Mutations in a minibinder against an ABM domain-containing protein

The target is an ABM domain-containing protein from Alphaproteobacteria.

Target sequence: MTTGSKAEVHVVAVLKARPGKGAALLEALEAIIPAVRREDGCIRYELTVDRADADRAVMLEVWRDEAALGRHETAAPFVSLAACFDELLAEPVALLKLQHRM

Starting binder sequence: GLKDLPPEEKERIRREAEGRIAELRAIKRKRLDELQEAIAALAAKGPTEETERAAEADGRAYLEFNRVVFALIRPLERIIAALN

Modelled complex:
């Protein structure tokens, strides 16, 4: 995969569903993906699921810069999703903001 | 511990914890509705540096509030689980 500038922010966000909430979590994440992908500065926004644990969803993201990520984190799609976290997640989101190297 | 309490006392504690969780979720929903209205009002003024900064600040404040509510609900859920 070719990659852009060093200003790009790569994100790995791990979302662990409460027991019985795995399908609901995936539906909520899937529901916002089209809107998030249209946000200015969204380069990649992909939902994956741990092959060993269907309740562990992982968002794989690339943002043009910190400002684009900041706008996303306070935009309506993400805020609406985050409002559901206490009902859907077993624990707080585990998030890594990463600098691409190679 | 809590699992050894009489059934009537366990039920009272369960009801109180569940009620508090419901109250916290209702407050969160109201604050989300208020945020959505505030963001819409800012958008109606047009996309300026000032209105964009205000919308971002409002969103950040809600996300912090949301994290606090999540942290308050978790211990109540642990109490409910411990009654079983």
């Amino acid at each position: 995969m070719t990659t852009g500038s060093k200003a790009e922010v790569h994100v790995v966000a791990v979302l662990k569903a409460r027991p019985g909430k795995g399908a609901a979590l995936l539906e909520a994440l899937e529901a916002i993906i089209p809107a998030v992908r249209r946000e200015d500065g969204c380069i990649r926004y992909e939902l994956t699921v741990d092959r060993a644990d269907a309740d562990r969803a992982v968002m794989l993201e690339v943002w043009r810069d910190e400002a684009a990520l900041g706008r996303h984190e306070t935009a309506a799609p993400f805020v609406s999703l985050a409002a559901c976290f206490d009902e859907l997640l077993a624990e707080p989101v585990a998030l890594l903001k990463l600098q691409h190297r190679m | 511990g809590l699992k050894d309490l009489p059934p009537e006392e366990k039920e009272r504690i369960r009801r109180e914890a569940e009620g508090r969780i419901a109250e916290l979720r209702a407050i969160k929903r109201k604050r989300l509705d208020e945020l959505q209205e505030a963001i819409a009002a800012l958008a109606a003024k047009g996309p300026t540096e000032e209105t964009e900064r205000a919308a971002e600040a409002d969103g950040r404040a809600y996300l912090e509030f949301n994290r606090v509510v999540f942290a308050l609900i978790r211990p109540l859920e642990r109490i409910i689980a411990a009654l079983n």

All structures here are computer models, and each effect on binding is predicted from those models rather than measured.

1. Arg25Asn, in the first helix of the binder, is predicted to weaken binding greatly compared with the starting design, our initial reference. Arg25 forms salt bridges with the target's Asp86 and Glu87 and rests against Glu87, although it also lies near the like charge of target Arg18. The mutant has no reliable bound model. Asparagine is shorter and neutral, so losing the attraction to the acidic pair probably outweighs any relief from repulsion.

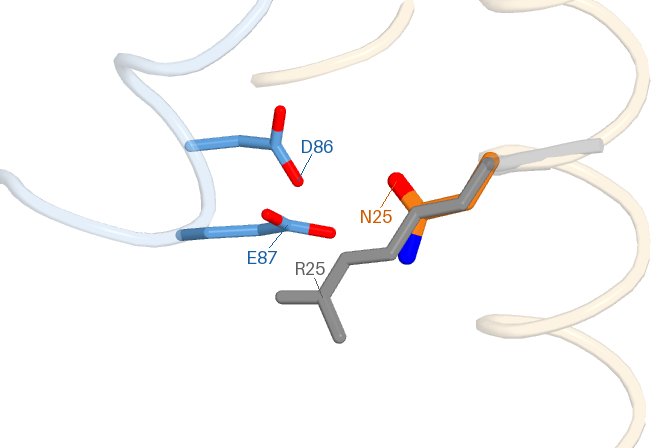
Arg25Asn overlaid on the reference pose near target Asp86 and Glu87, with the old side chain in gray, the new one in orange and target residues in blue. In every panel, a dashed line is a polar contact in that particular model; a bond that most other predictions lack is treated as absent in the text.

2. Glu77Asp, in the binder's second helix, leaves predicted binding about the same. Both acids form a salt bridge with target Arg18, so the pairing appears to tolerate a side chain one carbon shorter. Binder Lys28 also picks up contact with target Ala83, to no evident benefit. The reference is unchanged.

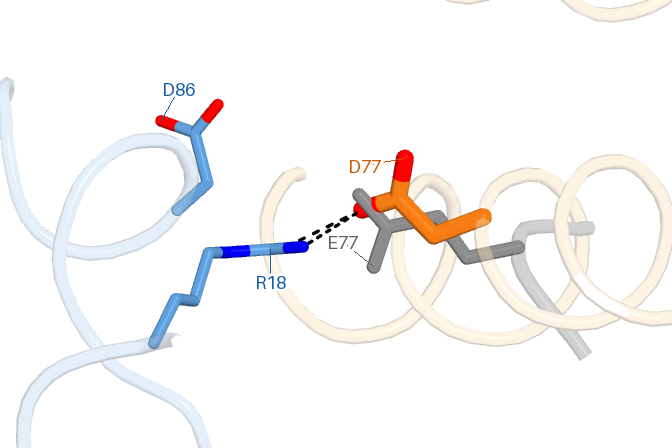
Glu77Asp beside the target's Arg18 and Asp86.

3. Together, Leu63Val and Asn66Asp in the second helix are predicted to weaken binding sharply. In the reference, Leu63 nestles against target Thr74, Phe78 and Val79, while Asn66 hydrogen-bonds to the backbone of target Ala82. The mutant cannot be placed with confidence. Valine may fall short of the hydrophobic patch, and aspartate lacks asparagine's hydrogen-bond donor, so either mutation could be responsible.

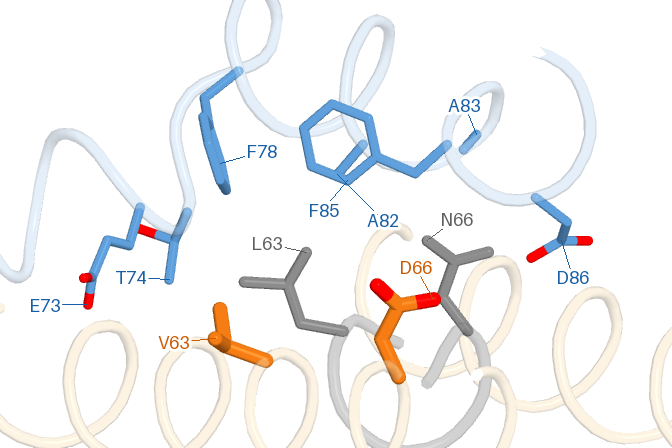
Leu63Val and Asn66Asp, with target residues including Thr74, Phe78 and Ala82.

4. A large predicted loss of binding follows Lys28Ile in the first helix combined with Arg74Asn in the second. Lys28 makes a salt bridge with target Asp86 and a hydrogen bond to the backbone of target Ala83, neither of which an isoleucine side chain can supply. Arg74 only grazes target Pro92. That makes the lysine the likelier loss, but the mutations are not separated and the mutant's position is uncertain.

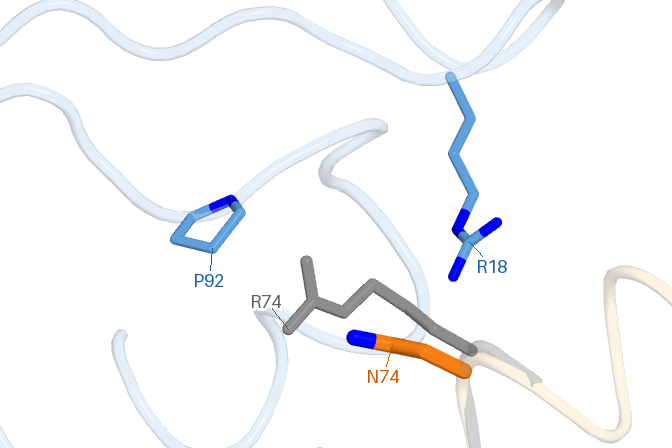
Arg74Asn superimposed on the reference pose, with target Arg18 and Pro92.

5. Leu35Trp in the first helix and Arg60Tyr in the second are jointly predicted to weaken binding. Leu35 is just within reach of target Val79, and Arg60 lies against target Thr74. Bulky aromatic rings may be hard to accommodate at these sites, but no dependable complex emerges to show whether either is at fault.

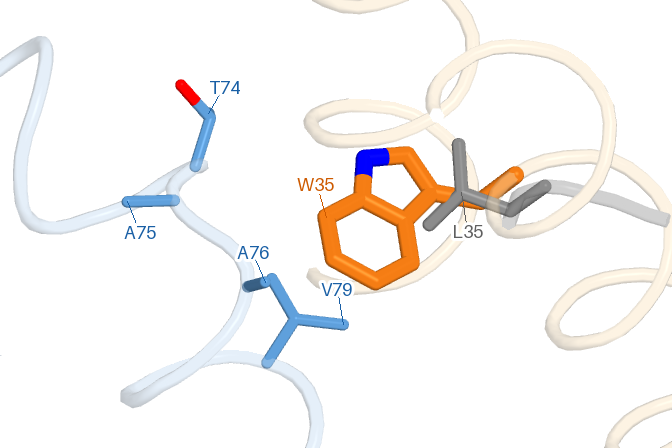
Leu35Trp with the target's Thr74, Ala75, Ala76 and Val79.

6. On its own, Leu63Phe is predicted to weaken binding severely. Leucine meets target Thr74, Phe78 and Val79, whereas the phenylalanine mutant finds no well-defined placement. Both side chains are hydrophobic, which suggests that shape matters here: a broad, rigid ring may not fit where a branched leucine does. The starting design is still the reference.

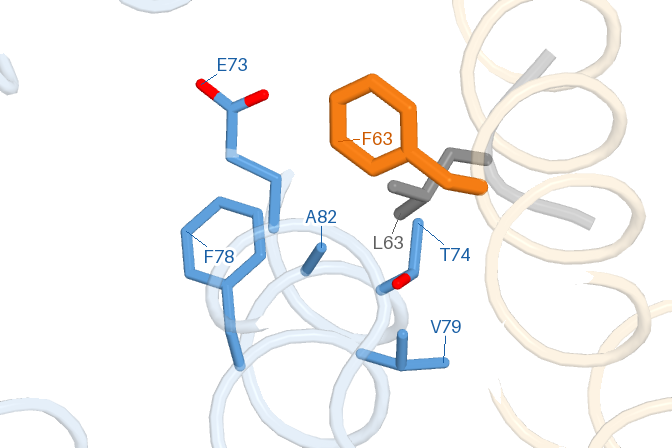
Leu63Phe among target Glu73, Thr74, Phe78, Val79 and Ala82.

7. Gly59Val and Glu77Asp, both in the second helix, are predicted to strengthen binding greatly. Gly59 hardly reaches target Thr74, but valine supplies a side chain that packs against it, and Asp77 keeps the salt bridge to target Arg18. Elsewhere, binder Arg25 gains a hydrogen bond to the backbone of target Asp86, and binder Phe70 reaches target Leu89. The binder's Tyr62 and Leu63 give up contact with target Ala83 and Thr74, respectively. Since Glu77Asp alone makes little difference in mutant 2, valine probably accounts for the gain, perhaps by filling a gap and replacing a flexible glycine within a helix. This mutant becomes the reference, carrying both mutations forward.

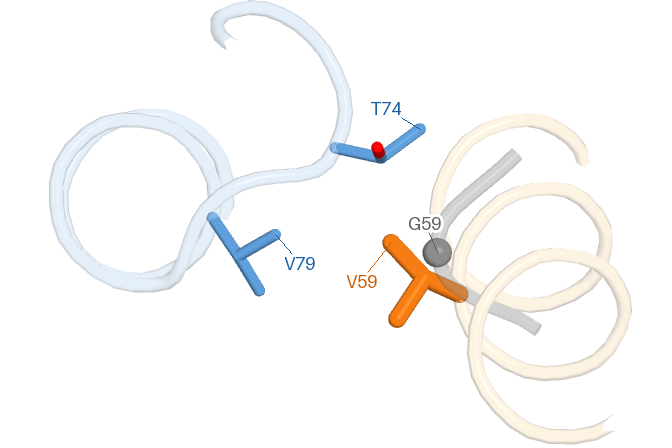
Gly59Val next to target Thr74 and Val79.

8. With Asn66Arg and Ile73Met in the second helix, predicted binding is much weaker. The original residues provide a hydrogen bond to the backbone of target Ala82 and packing against target Asp86, respectively. Arginine may be too long for that close backbone contact, but there is no trustworthy bound model, and its effect cannot be separated from methionine's.

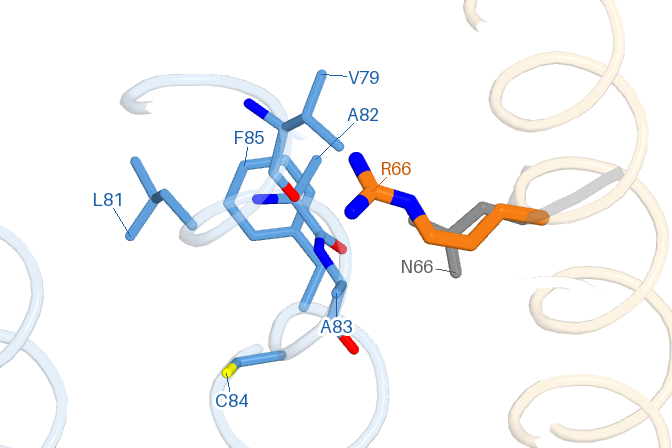
Asn66Arg laid over the reference pose, with target Val79 and Leu81 through Phe85.

9. Ala55Arg, in the second helix, is predicted to strengthen binding. Alanine has no consistent contact with the target, whereas arginine hydrogen-bonds to both the backbone and the side chain of target Thr74. Its length and its several hydrogen-bond donors seem to extend the interface to polar groups that alanine cannot engage. Arg55 joins the reference.

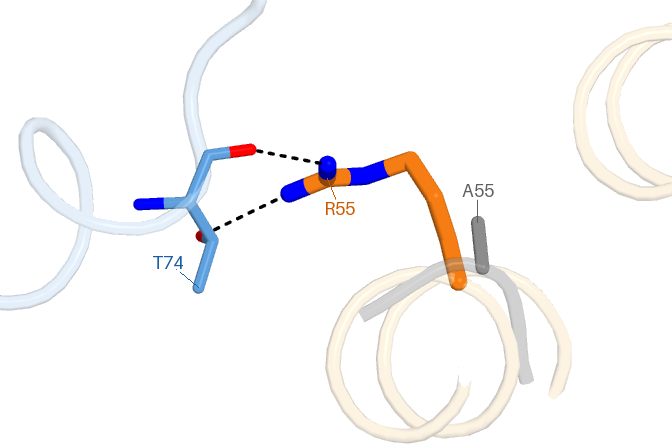
Ala55Arg and the target's Thr74.

10. Ile73Val makes essentially no difference to predicted binding. Isoleucine sits against target Asp86, while valine, one carbon smaller, only brushes it. Close packing at this spot therefore seems to contribute little. The reference keeps Ile73.

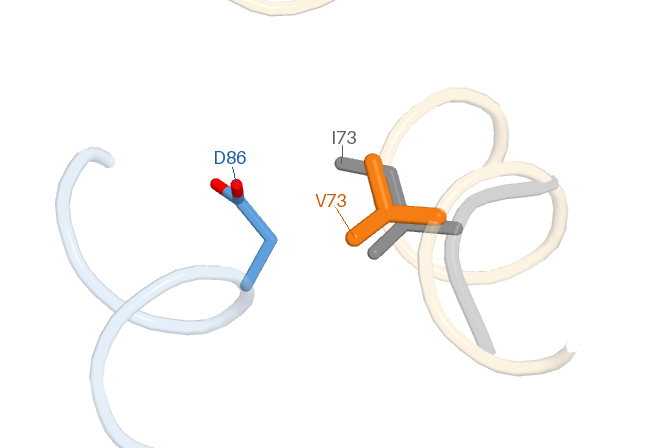
Ile73Val alongside target Asp86.

11. Pairing Leu32Phe in the first helix with Phe70Trp in the second is predicted to strengthen binding. Leu32 only skims target Val79 and Ala83, whereas phenylalanine settles against Ala83. Trp70 retains Phe70's contacts with target Asp86, Leu89, Glu91 and Pro92 and adds target Phe85, although binder Arg74 loses contact with Glu91. Both larger side chains plausibly cover more nonpolar surface, and neither can take the credit alone. Both enter the reference.

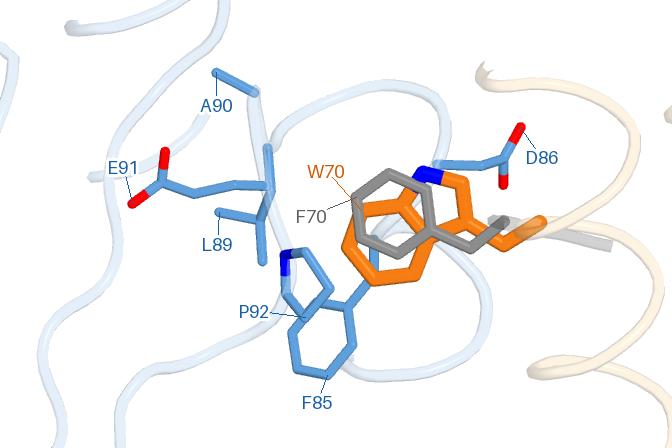
Phe70Trp with target Phe85, Asp86 and Leu89 through Pro92.

12. Predicted binding holds roughly steady with Asp77Tyr. The salt bridge to target Arg18 gives way to packing between tyrosine and that arginine, and binder Arg25 loses its hydrogen bond to the backbone of target Asp86. Aromatic rings can interact favorably with arginine, which may offset these losses. Asp77 stays in the reference.

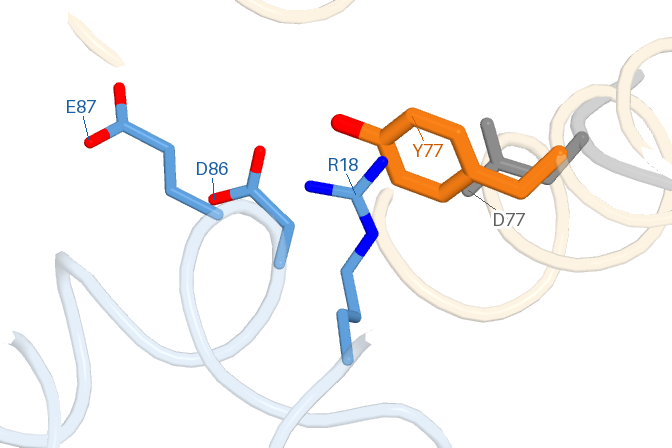
Asp77Tyr near the target's Arg18, Asp86 and Glu87.

13. Arg25Ser and Phe32Ser, both in the first helix, are predicted to weaken binding substantially. Arg25 holds target Asp86 through a salt bridge and a backbone hydrogen bond and leans on target Glu87, while Phe32 covers target Ala83. The mutant yields no convincing complex. Small, neutral serines probably cannot replace these contacts; the result agrees with mutant 1, though each mutation's share is unknown.

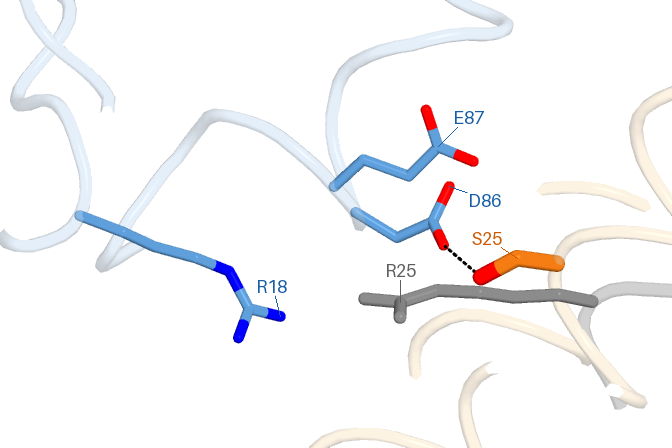
Arg25Ser placed on the reference pose, with target Arg18, Asp86 and Glu87.

14. Trp70Arg brings a steep drop in predicted binding. Arginine still touches target Phe85 and Asp86 but loses tryptophan's contacts with target Leu89, Glu91 and Pro92 in the loop. Despite the nearby acids, it forms no salt bridge in the model. Phenylalanine and tryptophan both reach that loop, so the site appears to need a broad aromatic face more than a positive charge.

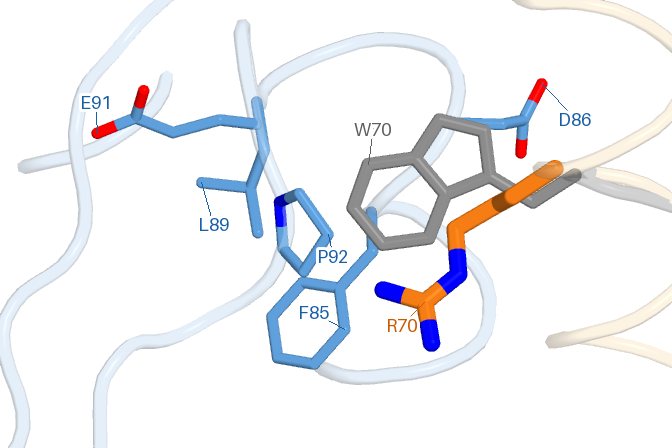
Trp70Arg with target Phe85, Asp86, Leu89, Glu91 and Pro92.

15. The second-helix pair Leu63Tyr and Arg74Phe is predicted to weaken binding greatly. Leu63 now packs only against target Phe78; tyrosine adds target Val79 and Ala82 and a hydrogen bond to the backbone of target Glu73. Phe74 meets target Glu91, where arginine meets Pro92. The binder's Glu56 and Val59 also gain contact with target Thr74 and Val79, respectively. However, binder Tyr62 leaves Val79, and binder Asn66 loses its hydrogen bond to Ala82. The larger ring at position 63 may gain contacts at its neighbors' expense, though Arg74Phe could also contribute to the loss.

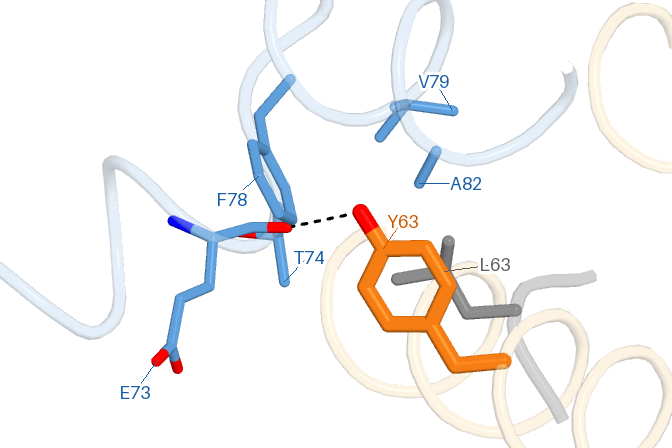
Leu63Tyr amid target Glu73, Thr74, Phe78, Val79 and Ala82.

16. Combining Arg29Gln in the first helix with Leu63Phe gives far weaker predicted binding. Neither residue at position 29 makes lasting contact with the target. Phe63 keeps leucine's contact with target Phe78 and adds target Val79 and Ala82, and binder Val59 also reaches Val79. Meanwhile, binder Tyr62 and Ile73 lose their respective contacts with target Val79 and Asp86. Mutant 6 points to phenylalanine as the likely cause, perhaps because its ring disturbs how the second helix sits.

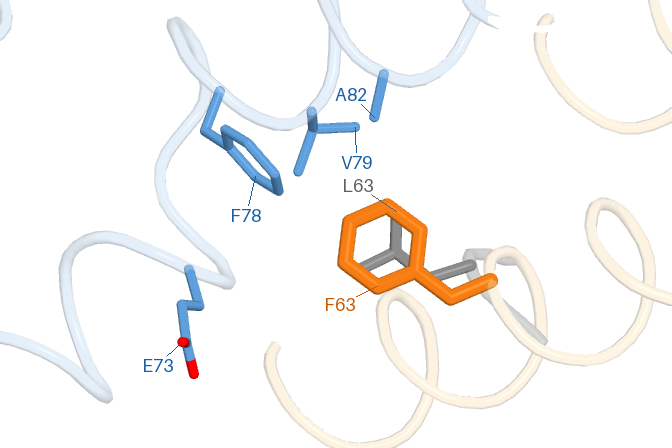
Leu63Phe with the target's Glu73, Phe78, Val79 and Ala82.

17. Phe32Ser together with Asp77Gly is predicted to weaken binding sharply. The mutations remove the ring that covers target Ala83 and the acid that pairs with target Arg18, and the mutant's bound position is unresolved. Mutant 12 suggests that the charge at position 77 is replaceable, but glycine offers no substitute packing and may loosen the helix. Either mutation could explain the result, and neither is kept.

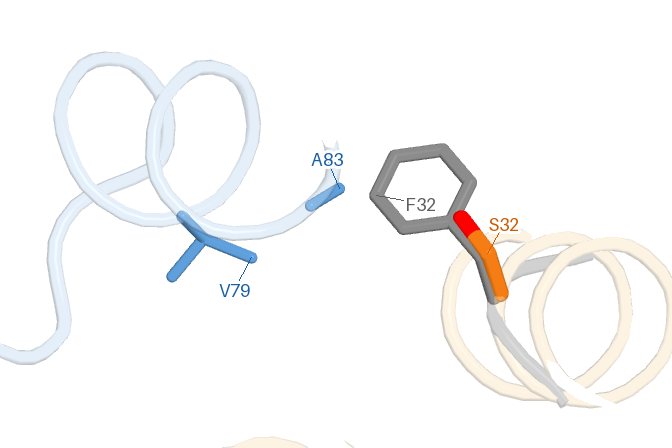
Phe32Ser overlaid on the reference pose, with target Val79 and Ala83.

The best design overall is mutant 11, which carries Leu32Phe, Ala55Arg, Gly59Val, Phe70Trp and Glu77Asp and is predicted to bind far more strongly than the starting design.

Final binder sequence: GLKDLPPEEKERIRREAEGRIAELRAIKRKRFDELQEAIAALAAKGPTEETERAREADVRAYLEFNRVVWALIRPLDRIIAALN

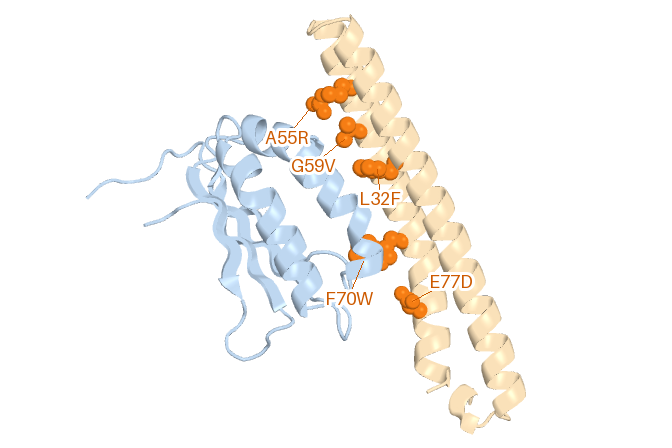
The whole final complex, with the target in pale blue, the binder in pale orange and side chains that differ from the start as orange spheres.

Against this target, the predictions favor a binder that combines positive charge near target Asp86 and Glu87 with well-fitted packing along the neighboring surface. On the binder's first helix, that means a long, basic side chain at position 25 and probably at 28. On the second, it means a compact hydrophobic residue at 59 and a long hydrogen-bond donor at 55, both facing target Thr74. Binder position 70 calls for a large aromatic ring spanning target Phe85 and the loop from Leu89 to Pro92, and the best predicted combination pairs Trp70 with Phe32.

In the middle of the interface, the predictions favor keeping binder Leu63 against target Phe78 and, less certainly, binder Asn66 at the backbone of target Ala82. There is more freedom at binder position 73, which accepts isoleucine or valine, and at 77, where either acid or tyrosine can engage target Arg18. The changes to avoid in the binder are a short neutral residue at 25, an aromatic ring at 63 even when it adds contacts, and arginine at 70. Serine at 32 is also suspect, although it appears only alongside other mutations.